Mutating a minibinder against a DUF4258 domain-containing protein

The starting design is a helical minibinder of 90 residues that lies across helices, loops and strands of its target, a DUF4258 domain-containing protein from Eubacteriales. Every complex described here is a computer model, and every binding outcome is a prediction rather than a measurement.

Target sequence: MDPKIVIRRAAENEEYYFDLPHALEEADKDAITVYDVEEVMIKGKINQKNPSKNRYRLRYKDIQIVVELVNCEVNIITVMREDRRDNYGKNL

Starting binder sequence: MDEEVKEIKEEIRNDGRHRELIKRAKEEGNSDVLVKAFIELLMESDISEENKERVSLLKDEDADLDKISKEYPDSLVIRFLVNIIKEVRQ

Folding the sequences together gives this model.
């Protein structure tokens, strides 16, 4: 199944999780909200893939997220605003 | 109880597959231990004091999850914990 479809459906169904505590700490630092995360999951483009780790980077506006897909489970590994760190997430 | 919570917190840090942890907790009758582990992990983390206050609202076994979700519709910590709690109670 297309990873973009899996990720979009996870947002629409509110069926996703976060890597604790890192992903929530990063979101807190950048004042990222539920709407920001779900907007990236629904409208964002996958701009980097690591299929061997099932990891995908999505971007929309100034927000990037990295998700890991295991089976149908979407786990958000990190969330950031792009202009905060230029080198963050260089290796997926 | 405290040792079980410590073990589960380590599993959460090492494994991003929360559905399998939830399924196991339900099968073993350890749902309260799992919820406590998630809450403790967040309270020990580097999230803001505002978000820790929100997490604390969910410590109460009798917490009104729907009311709290409506009060904080944009809160990631509330969305995450409410989803976990509702799923373990199914």
């Amino acid at each position: 199944m297309d990873p973009k479809i899996v990720i979009r459906r996870a947002a629409e169904n509110e069926e996703y999780y976060f890597d604790l505590p890192h992903a929530l700490e990063e979101a807190d630092k950048d004042a990222i909200t539920v709407y920001d995360v779900e907007e990236v999951m629904i409208k964002g483009k996958i701009n980097q893939k690591n299929p061997s780790k099932n990891r995908y980077r999505l971007r929309y506006k100034d927000i990037q997220i990295v998700v890991e897909l295991v089976n149908c489970e979407v786990n958000i590994i990190t969330v950031m605003r792009e202009d905060r760190r230029d080198n963050y997430g260089k290796n997926l | 109880m405290d040792e079980e919570v410590k073990e589960i917190k380590e599993e959460i840090r090492n494994d991003g597959r929360h559905r399998e942890l939830i399924k196991r907790a339900k099968e073993e009758g350890n749902s309260d231990v799992l919820v406590k582990a998630f809450i403790e992990l967040l309270m020990e983390s580097d999230i803001s004091e505002e978000n820790k206050e929100r997490v604390s609202l969910l410590k109460d076994e009798d917490a009104d999850l729907d009311k709290i979700s409506k009060e904080y519709p944009d809160s990631l910590v509330i969305r995450f914990l409410v989803n976990i709690i509702k799923e373990v109670r199914q």

The binder's last helix rests Leu76, Phe80 and Ile84 on a largely hydrophobic surface that includes target Tyr17, Phe18, Leu20 and Val34. Binder residues 16 to 19 reach the target's strands, while the stretch from Ser45 to Asn51 meets target Pro21, Glu25 and Asp28. Each candidate is built on the best design so far, the incumbent, and compared with it. Residues belong to the binder unless labelled as the target's.

The first candidate changes Leu41 to Ala, Asp74 to Tyr and Ile84 to Phe. Leu41 lies against target Leu20 and Pro21, Ile84 against target Tyr17, and Asp74 against target Thr33 and Tyr35, with a backbone hydrogen bond to target Val34. The predicted effect is strongly negative. No reliable pose emerges, so the damage cannot be traced to a contact or a single mutation.

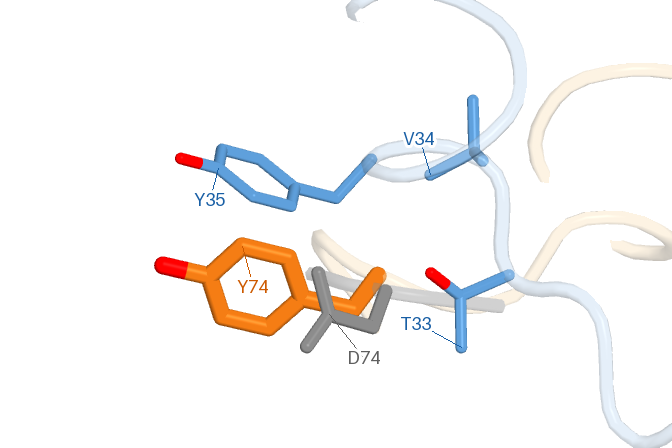
Asp74 to Tyr beside target Thr33, Val34 and Tyr35, with the old side chain gray, the new one orange and target residues blue. Dashes in these pictures mark polar contacts in a single prediction; the description keeps to bonds found in a majority of the models.

Asn51 to Ala alters a helix residue that hydrogen bonds to target Asp28. This is expected to hurt. Alanine hardly reaches the aspartate and has no side-chain donor, which suggests that the amide's bond is useful.

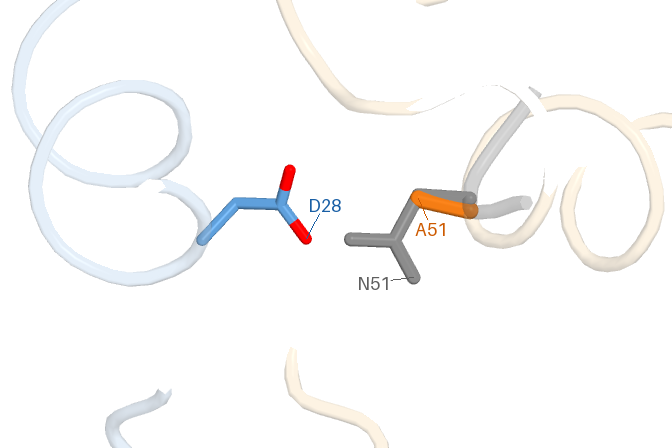
Asn51 to Ala beside target Asp28.

Next come Leu41 to Met, Pro73 to Gln and Leu76 to Arg. Leu41 contacts target Leu20 and Pro21, Pro73 grazes target Val34 and Tyr35, and Leu76 nestles among target Phe18, Thr33, Val34 and Val37. The modelled interface deteriorates sharply, leaving no trustworthy pose. Burying a charge in the greasy site around position 76 is a plausible cause, though the mutations are not tested separately.

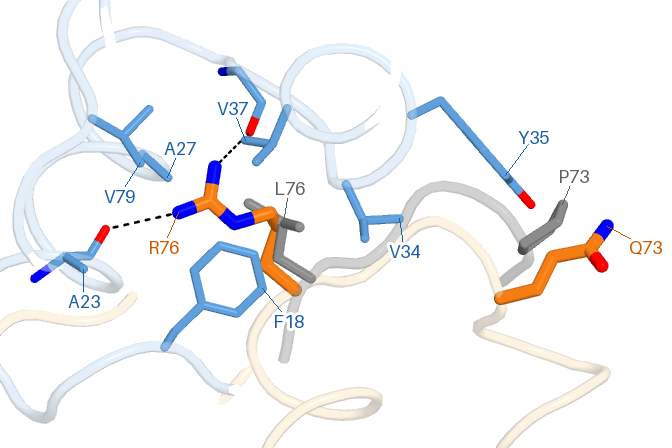
Leu76 to Arg and Pro73 to Gln, with target residues including Phe18, Val34, Tyr35 and Val37.

Ser48 to Asp is paired with Leu76 to Tyr, replacing a hydrogen-bond partner of target Asp28 and the same enclosed leucine. The pair is predicted to diminish binding greatly. Again the pose is uncertain, but either mutation could be responsible: aspartate may repel target Asp28, and tyrosine may be too bulky for the leucine's site.

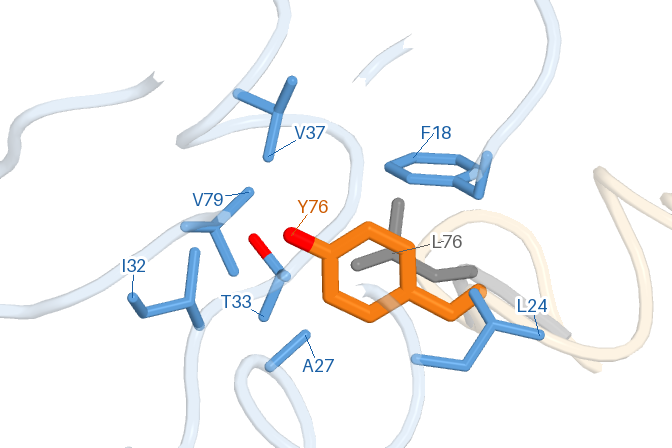
Leu76 to Tyr among target Phe18, Leu24, Ile32 and Val37.

Another candidate combines His18 to Phe with Arg19 to Asn. Both original residues touch target Tyr17 and bond through their backbones to target Glu73. His18 also hydrogen bonds to the backbone of target Phe18, and Arg19 forms a salt bridge with target Glu15. The predicted effect is neutral. Phenylalanine keeps the packing but lacks the side-chain bond, while Asn19 trades the salt bridge for hydrogen bonds to target Tyr17 and Glu73. Gains and losses may cancel.

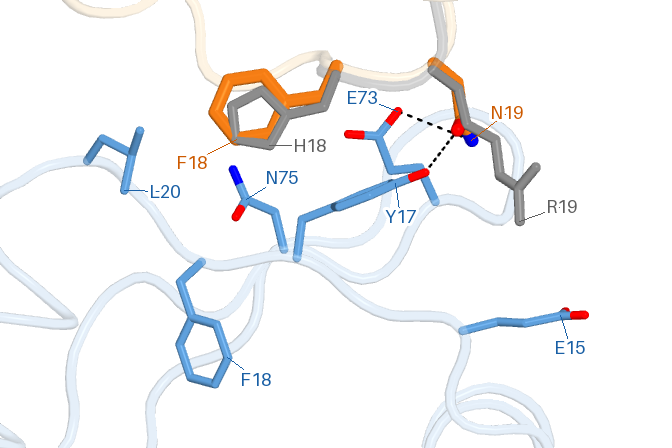
His18 to Phe and Arg19 to Asn near target Glu15, Tyr17, Phe18 and Glu73.

Ser75 to Leu changes a loop residue that only brushes target Val34. The modelled interface holds about steady, and the starting design remains the incumbent. Leucine makes just as little contact, so its extra hydrophobic surface probably goes unused.

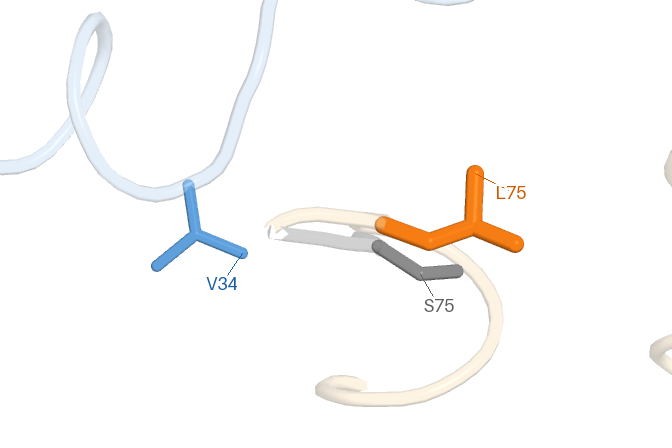
Ser75 to Leu beside target Val34.

Glu87 to Lys reverses a charge on the last helix, where the glutamate hydrogen bonds to target Tyr17. The mutation is predicted to boost binding, and this candidate becomes the incumbent. Lys87 forms a salt bridge with target Glu15. A positive side chain likely suits this acidic loop better than a negative one.

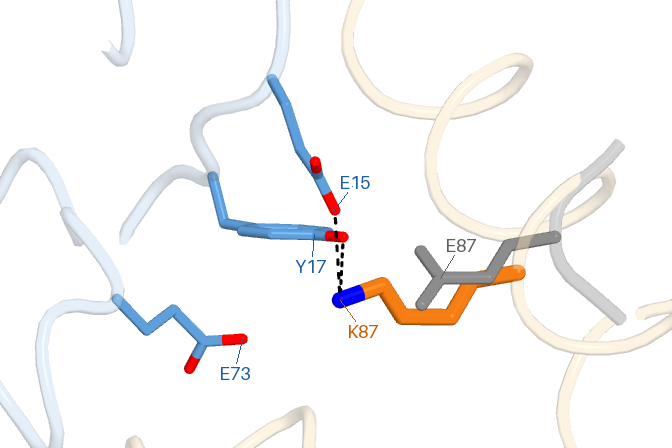
Glu87 to Lys near target Glu15, Tyr17 and Glu73.

His18 to Tyr enlarges the ring that lies on target Tyr17 and bonds to the backbone of target Phe18. The predicted effect is negative. Tyrosine keeps both interactions and also reaches target Leu20, but Phe80 loses target Tyr17 and Asn83 loses its bond to the backbone of target Glu14. In this setting, the larger ring may unsettle the last helix.

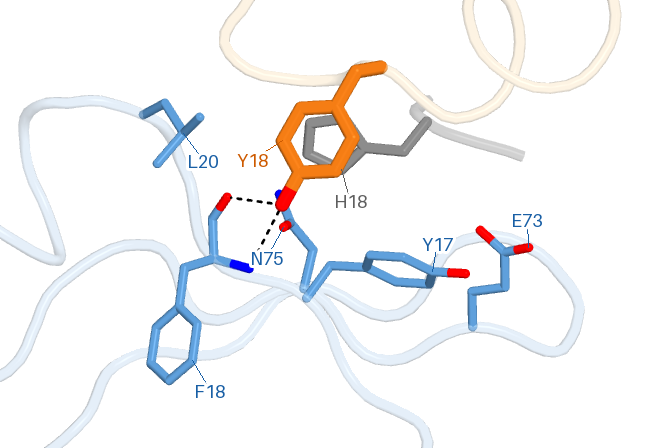
His18 to Tyr near target Tyr17, Phe18 and Leu20.

Ser45 to Tyr comes with Leu76 to Val. The serine rests on target Pro21 and Glu25, and the leucine on target Phe18, Ile32, Thr33, Val34 and Val37. Together they are expected to hurt badly. Tyr45 adds contact with target Leu20, while Val76 gains target Ala27 but loses target Ile32 and Val37. Valine may underfill the site, although the tyrosine could share the blame.

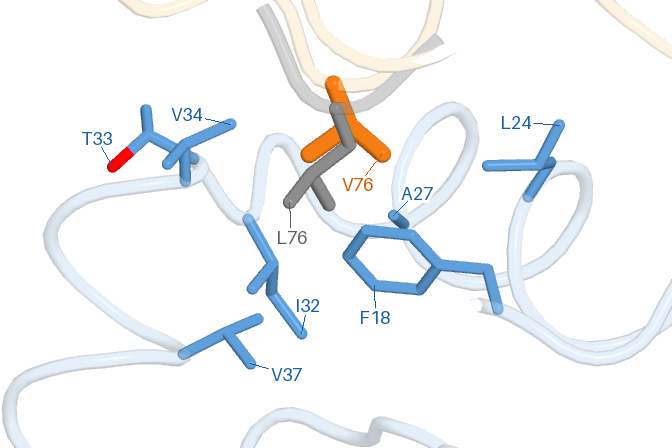
Leu76 to Val among target Phe18, Ala27, Ile32, Val34 and Val37.

The next candidate carries Arg17 to Asn, Phe38 to Leu and Ile84 to Val, at positions touching target Val70, Leu20 and Tyr17, respectively. The modelled interface improves, and the incumbent takes on all of these mutations. Asn17 makes no lasting target contact, whereas Leu38 and Val84 keep their partners. Asn83 now packs against target Tyr17, but the Lys87 salt bridge disappears. Smaller side chains may let the surfaces settle together, yet the contacts do not clearly explain the gain.

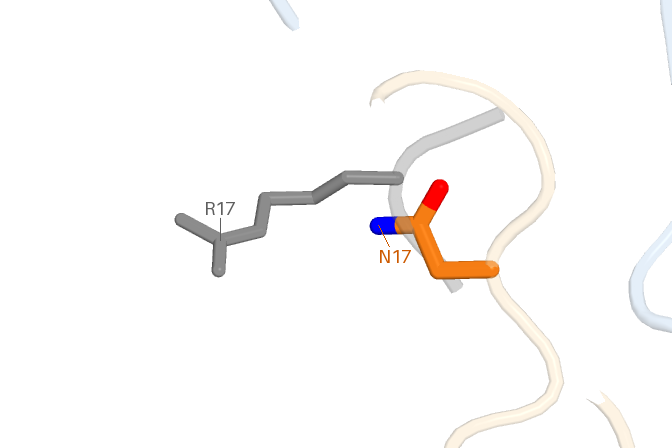
Arg17 to Asn, with the old binder laid onto the new pose and no target residue close enough to draw.

Leu41 to Lys, Asp46 to Gly and Asp74 to Pro are tried together. Leu41 touches target Pro21, Asp46 leans on target Glu25, and Asp74 contacts target Thr33 and pairs its backbone with that of target Val34. The combination is predicted to diminish binding. Lys41 scarcely meets its partner, and Gly46 keeps only a backbone bond. Pro74 packs on target Val34 and Tyr35 but loses the backbone pairing, probably because proline has no amide hydrogen. Any of these losses could matter.

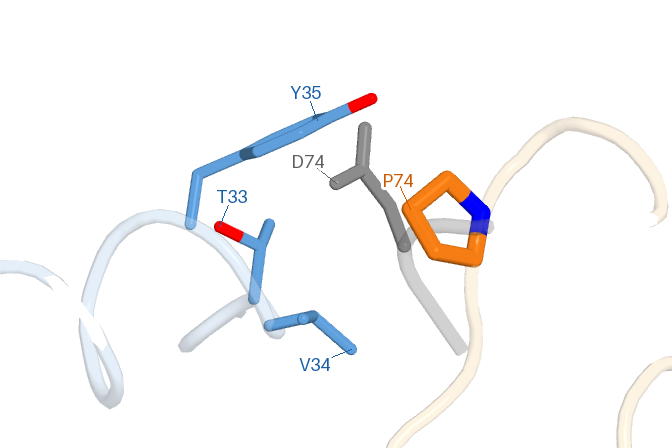
Asp74 to Pro beside target Thr33, Val34 and Tyr35.

Arg19 to Asn now joins Ile47 to Leu and Arg79 to Tyr. In the incumbent, Arg19 forms a salt bridge with target Glu73, Ile47 touches target Glu25, and Arg79 bridges target Glu14 and Glu38 while bonding to target Tyr16. The modelled interface deteriorates. Asn19 still hydrogen bonds to target Glu73, and Leu47 extends to target Leu24 and Asp28, but Tyr79 merely packs on target Tyr16 and Val34. Removing the positive charge between the glutamates is the likeliest cost, though it is not isolated.

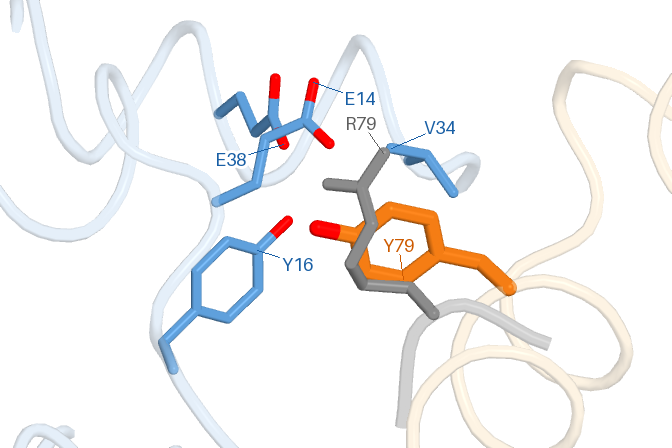
Arg79 to Tyr among target Glu14, Tyr16, Val34 and Glu38.

His18 to Tyr and Arg19 to Asn are then combined. Here His18 lies against target Tyr17 and Asn75, while Arg19 touches target Val70 and pairs with target Glu73. This is expected to help, and the pair enters the incumbent. Tyr18 hydrogen bonds to the backbone of target Phe18, Asn19 bonds to target Tyr17, and both backbones engage target Glu73. Gly16 regains a bond to target Asn75, and the Lys87 salt bridge returns. Since Tyr18 alone was unfavorable earlier, it may need a smaller neighbor, the intervening mutations, or both.

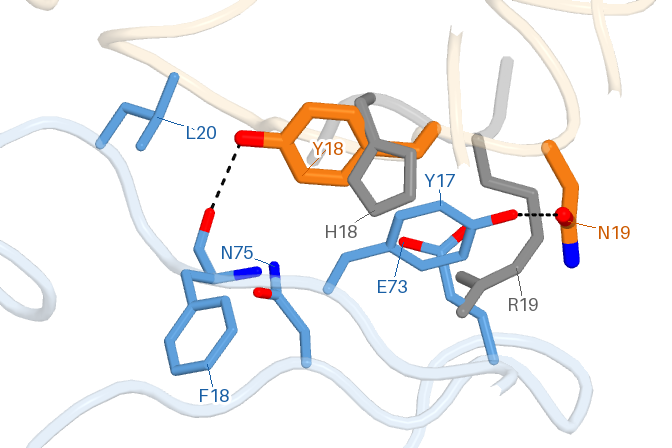
His18 to Tyr and Arg19 to Asn near target Tyr17, Phe18, Glu73 and Asn75, with the old binder laid onto the new pose.

Ile12 to His and Tyr18 to Leu replace a residue resting on target Leu20 and the ring just installed against target Tyr17. The predicted effect is negative. His12 adds a bond to the backbone of target Leu20, but Leu18 retains only packing, and the bonds made by Gly16 and Asn19 described above also vanish. This suggests that Tyr18 supports a local network, although His12 may contribute to the decline.

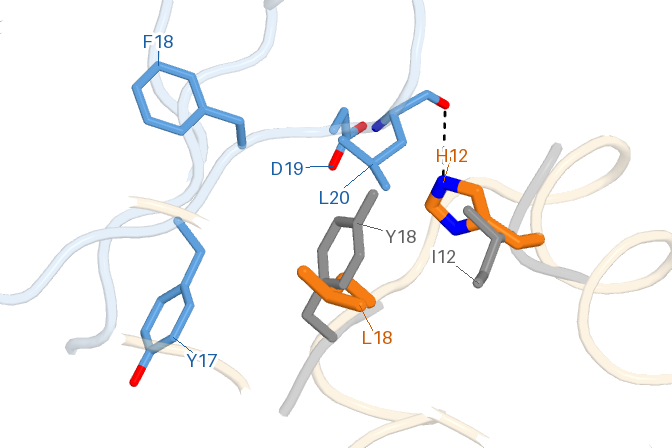
Tyr18 to Leu and Ile12 to His near target Tyr17, Phe18 and Leu20, with the old binder laid onto the new pose.

Asn19 to Gly accompanies Phe80 to His. Asn19 bonds to target Tyr17 and Glu73, and Phe80 covers target Tyr17, Phe18 and Leu20. The modelled interface deteriorates severely. Gly19 keeps just its backbone bond. His80 retains the packing partners and bonds to the backbone of target Phe18, while Tyr18 loses its own bond there. A polar ring may suit this hydrophobic patch poorly, and glycine may loosen the helix.

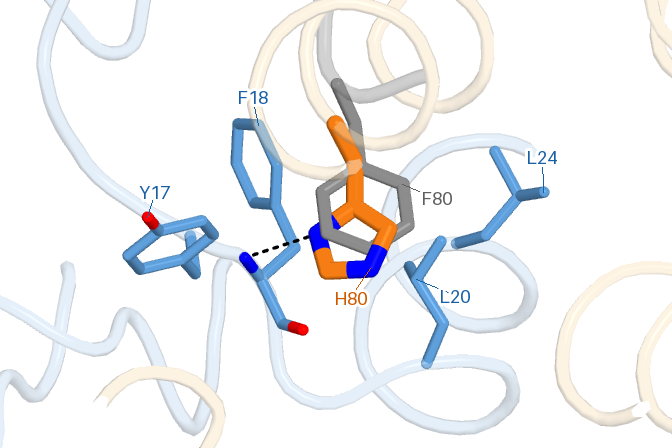
Phe80 to His against target Tyr17, Phe18, Leu20 and Leu24.

Leu41 to Ile alters a residue that by now only skims target Pro21. Predicted binding is essentially unchanged, so the incumbent stays. Isoleucine does pack on target Leu20 and Pro21, but the added contact apparently brings little.

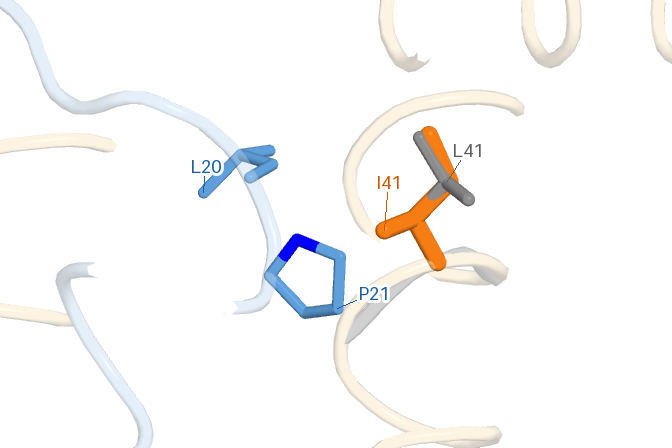
Leu41 to Ile beside target Leu20 and Pro21.

The best design overall carries Arg17 to Asn, His18 to Tyr, Arg19 to Asn, Phe38 to Leu, Ile84 to Val and Glu87 to Lys. Its interface is modelled with confidence, and it is predicted to bind far better than the starting design.

Final binder sequence: MDEEVKEIKEEIRNDGNYNELIKRAKEEGNSDVLVKALIELLMESDISEENKERVSLLKDEDADLDKISKEYPDSLVIRFLVNVIKKVRQ

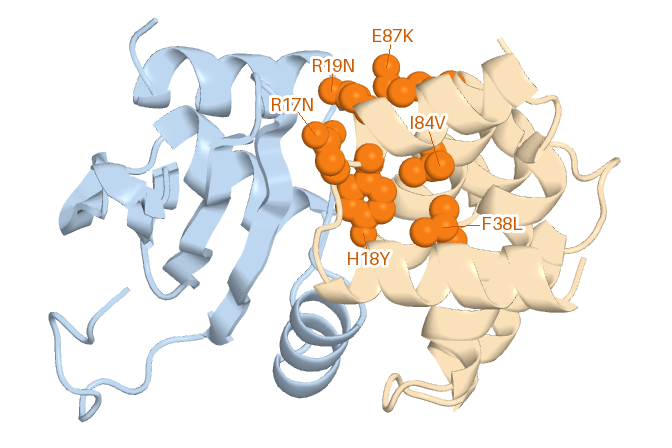
The whole final complex, with the target pale blue, the binder pale orange and side chains that differ from the start as orange spheres.

Against this target, the predictions favor a hydrophobic center: leucine at 76 among target Phe18, Ile32, Val34 and Val37, phenylalanine at 80 over target Tyr17, Phe18 and Leu20, and a compact nonpolar residue at 84. Around it they favor positive charges, with Arg79 facing target Glu14 and Glu38 and Lys87 facing target Glu15. Neutral hydrogen-bond donors suit the rest, namely Ser48 and Asn51 at target Asp28, and Tyr18 together with Asn19 near target Tyr17 and Glu73.

They argue against removing the donor at 51 or introducing Tyr18 alone. More tentatively, because these mutations came with others, they disfavor resizing or charging position 76, a polar ring at 80, an acid at 48, loss of the charge at 79 and proline at 74. Extra hydrophobic contact at the rim brings no predicted benefit by itself.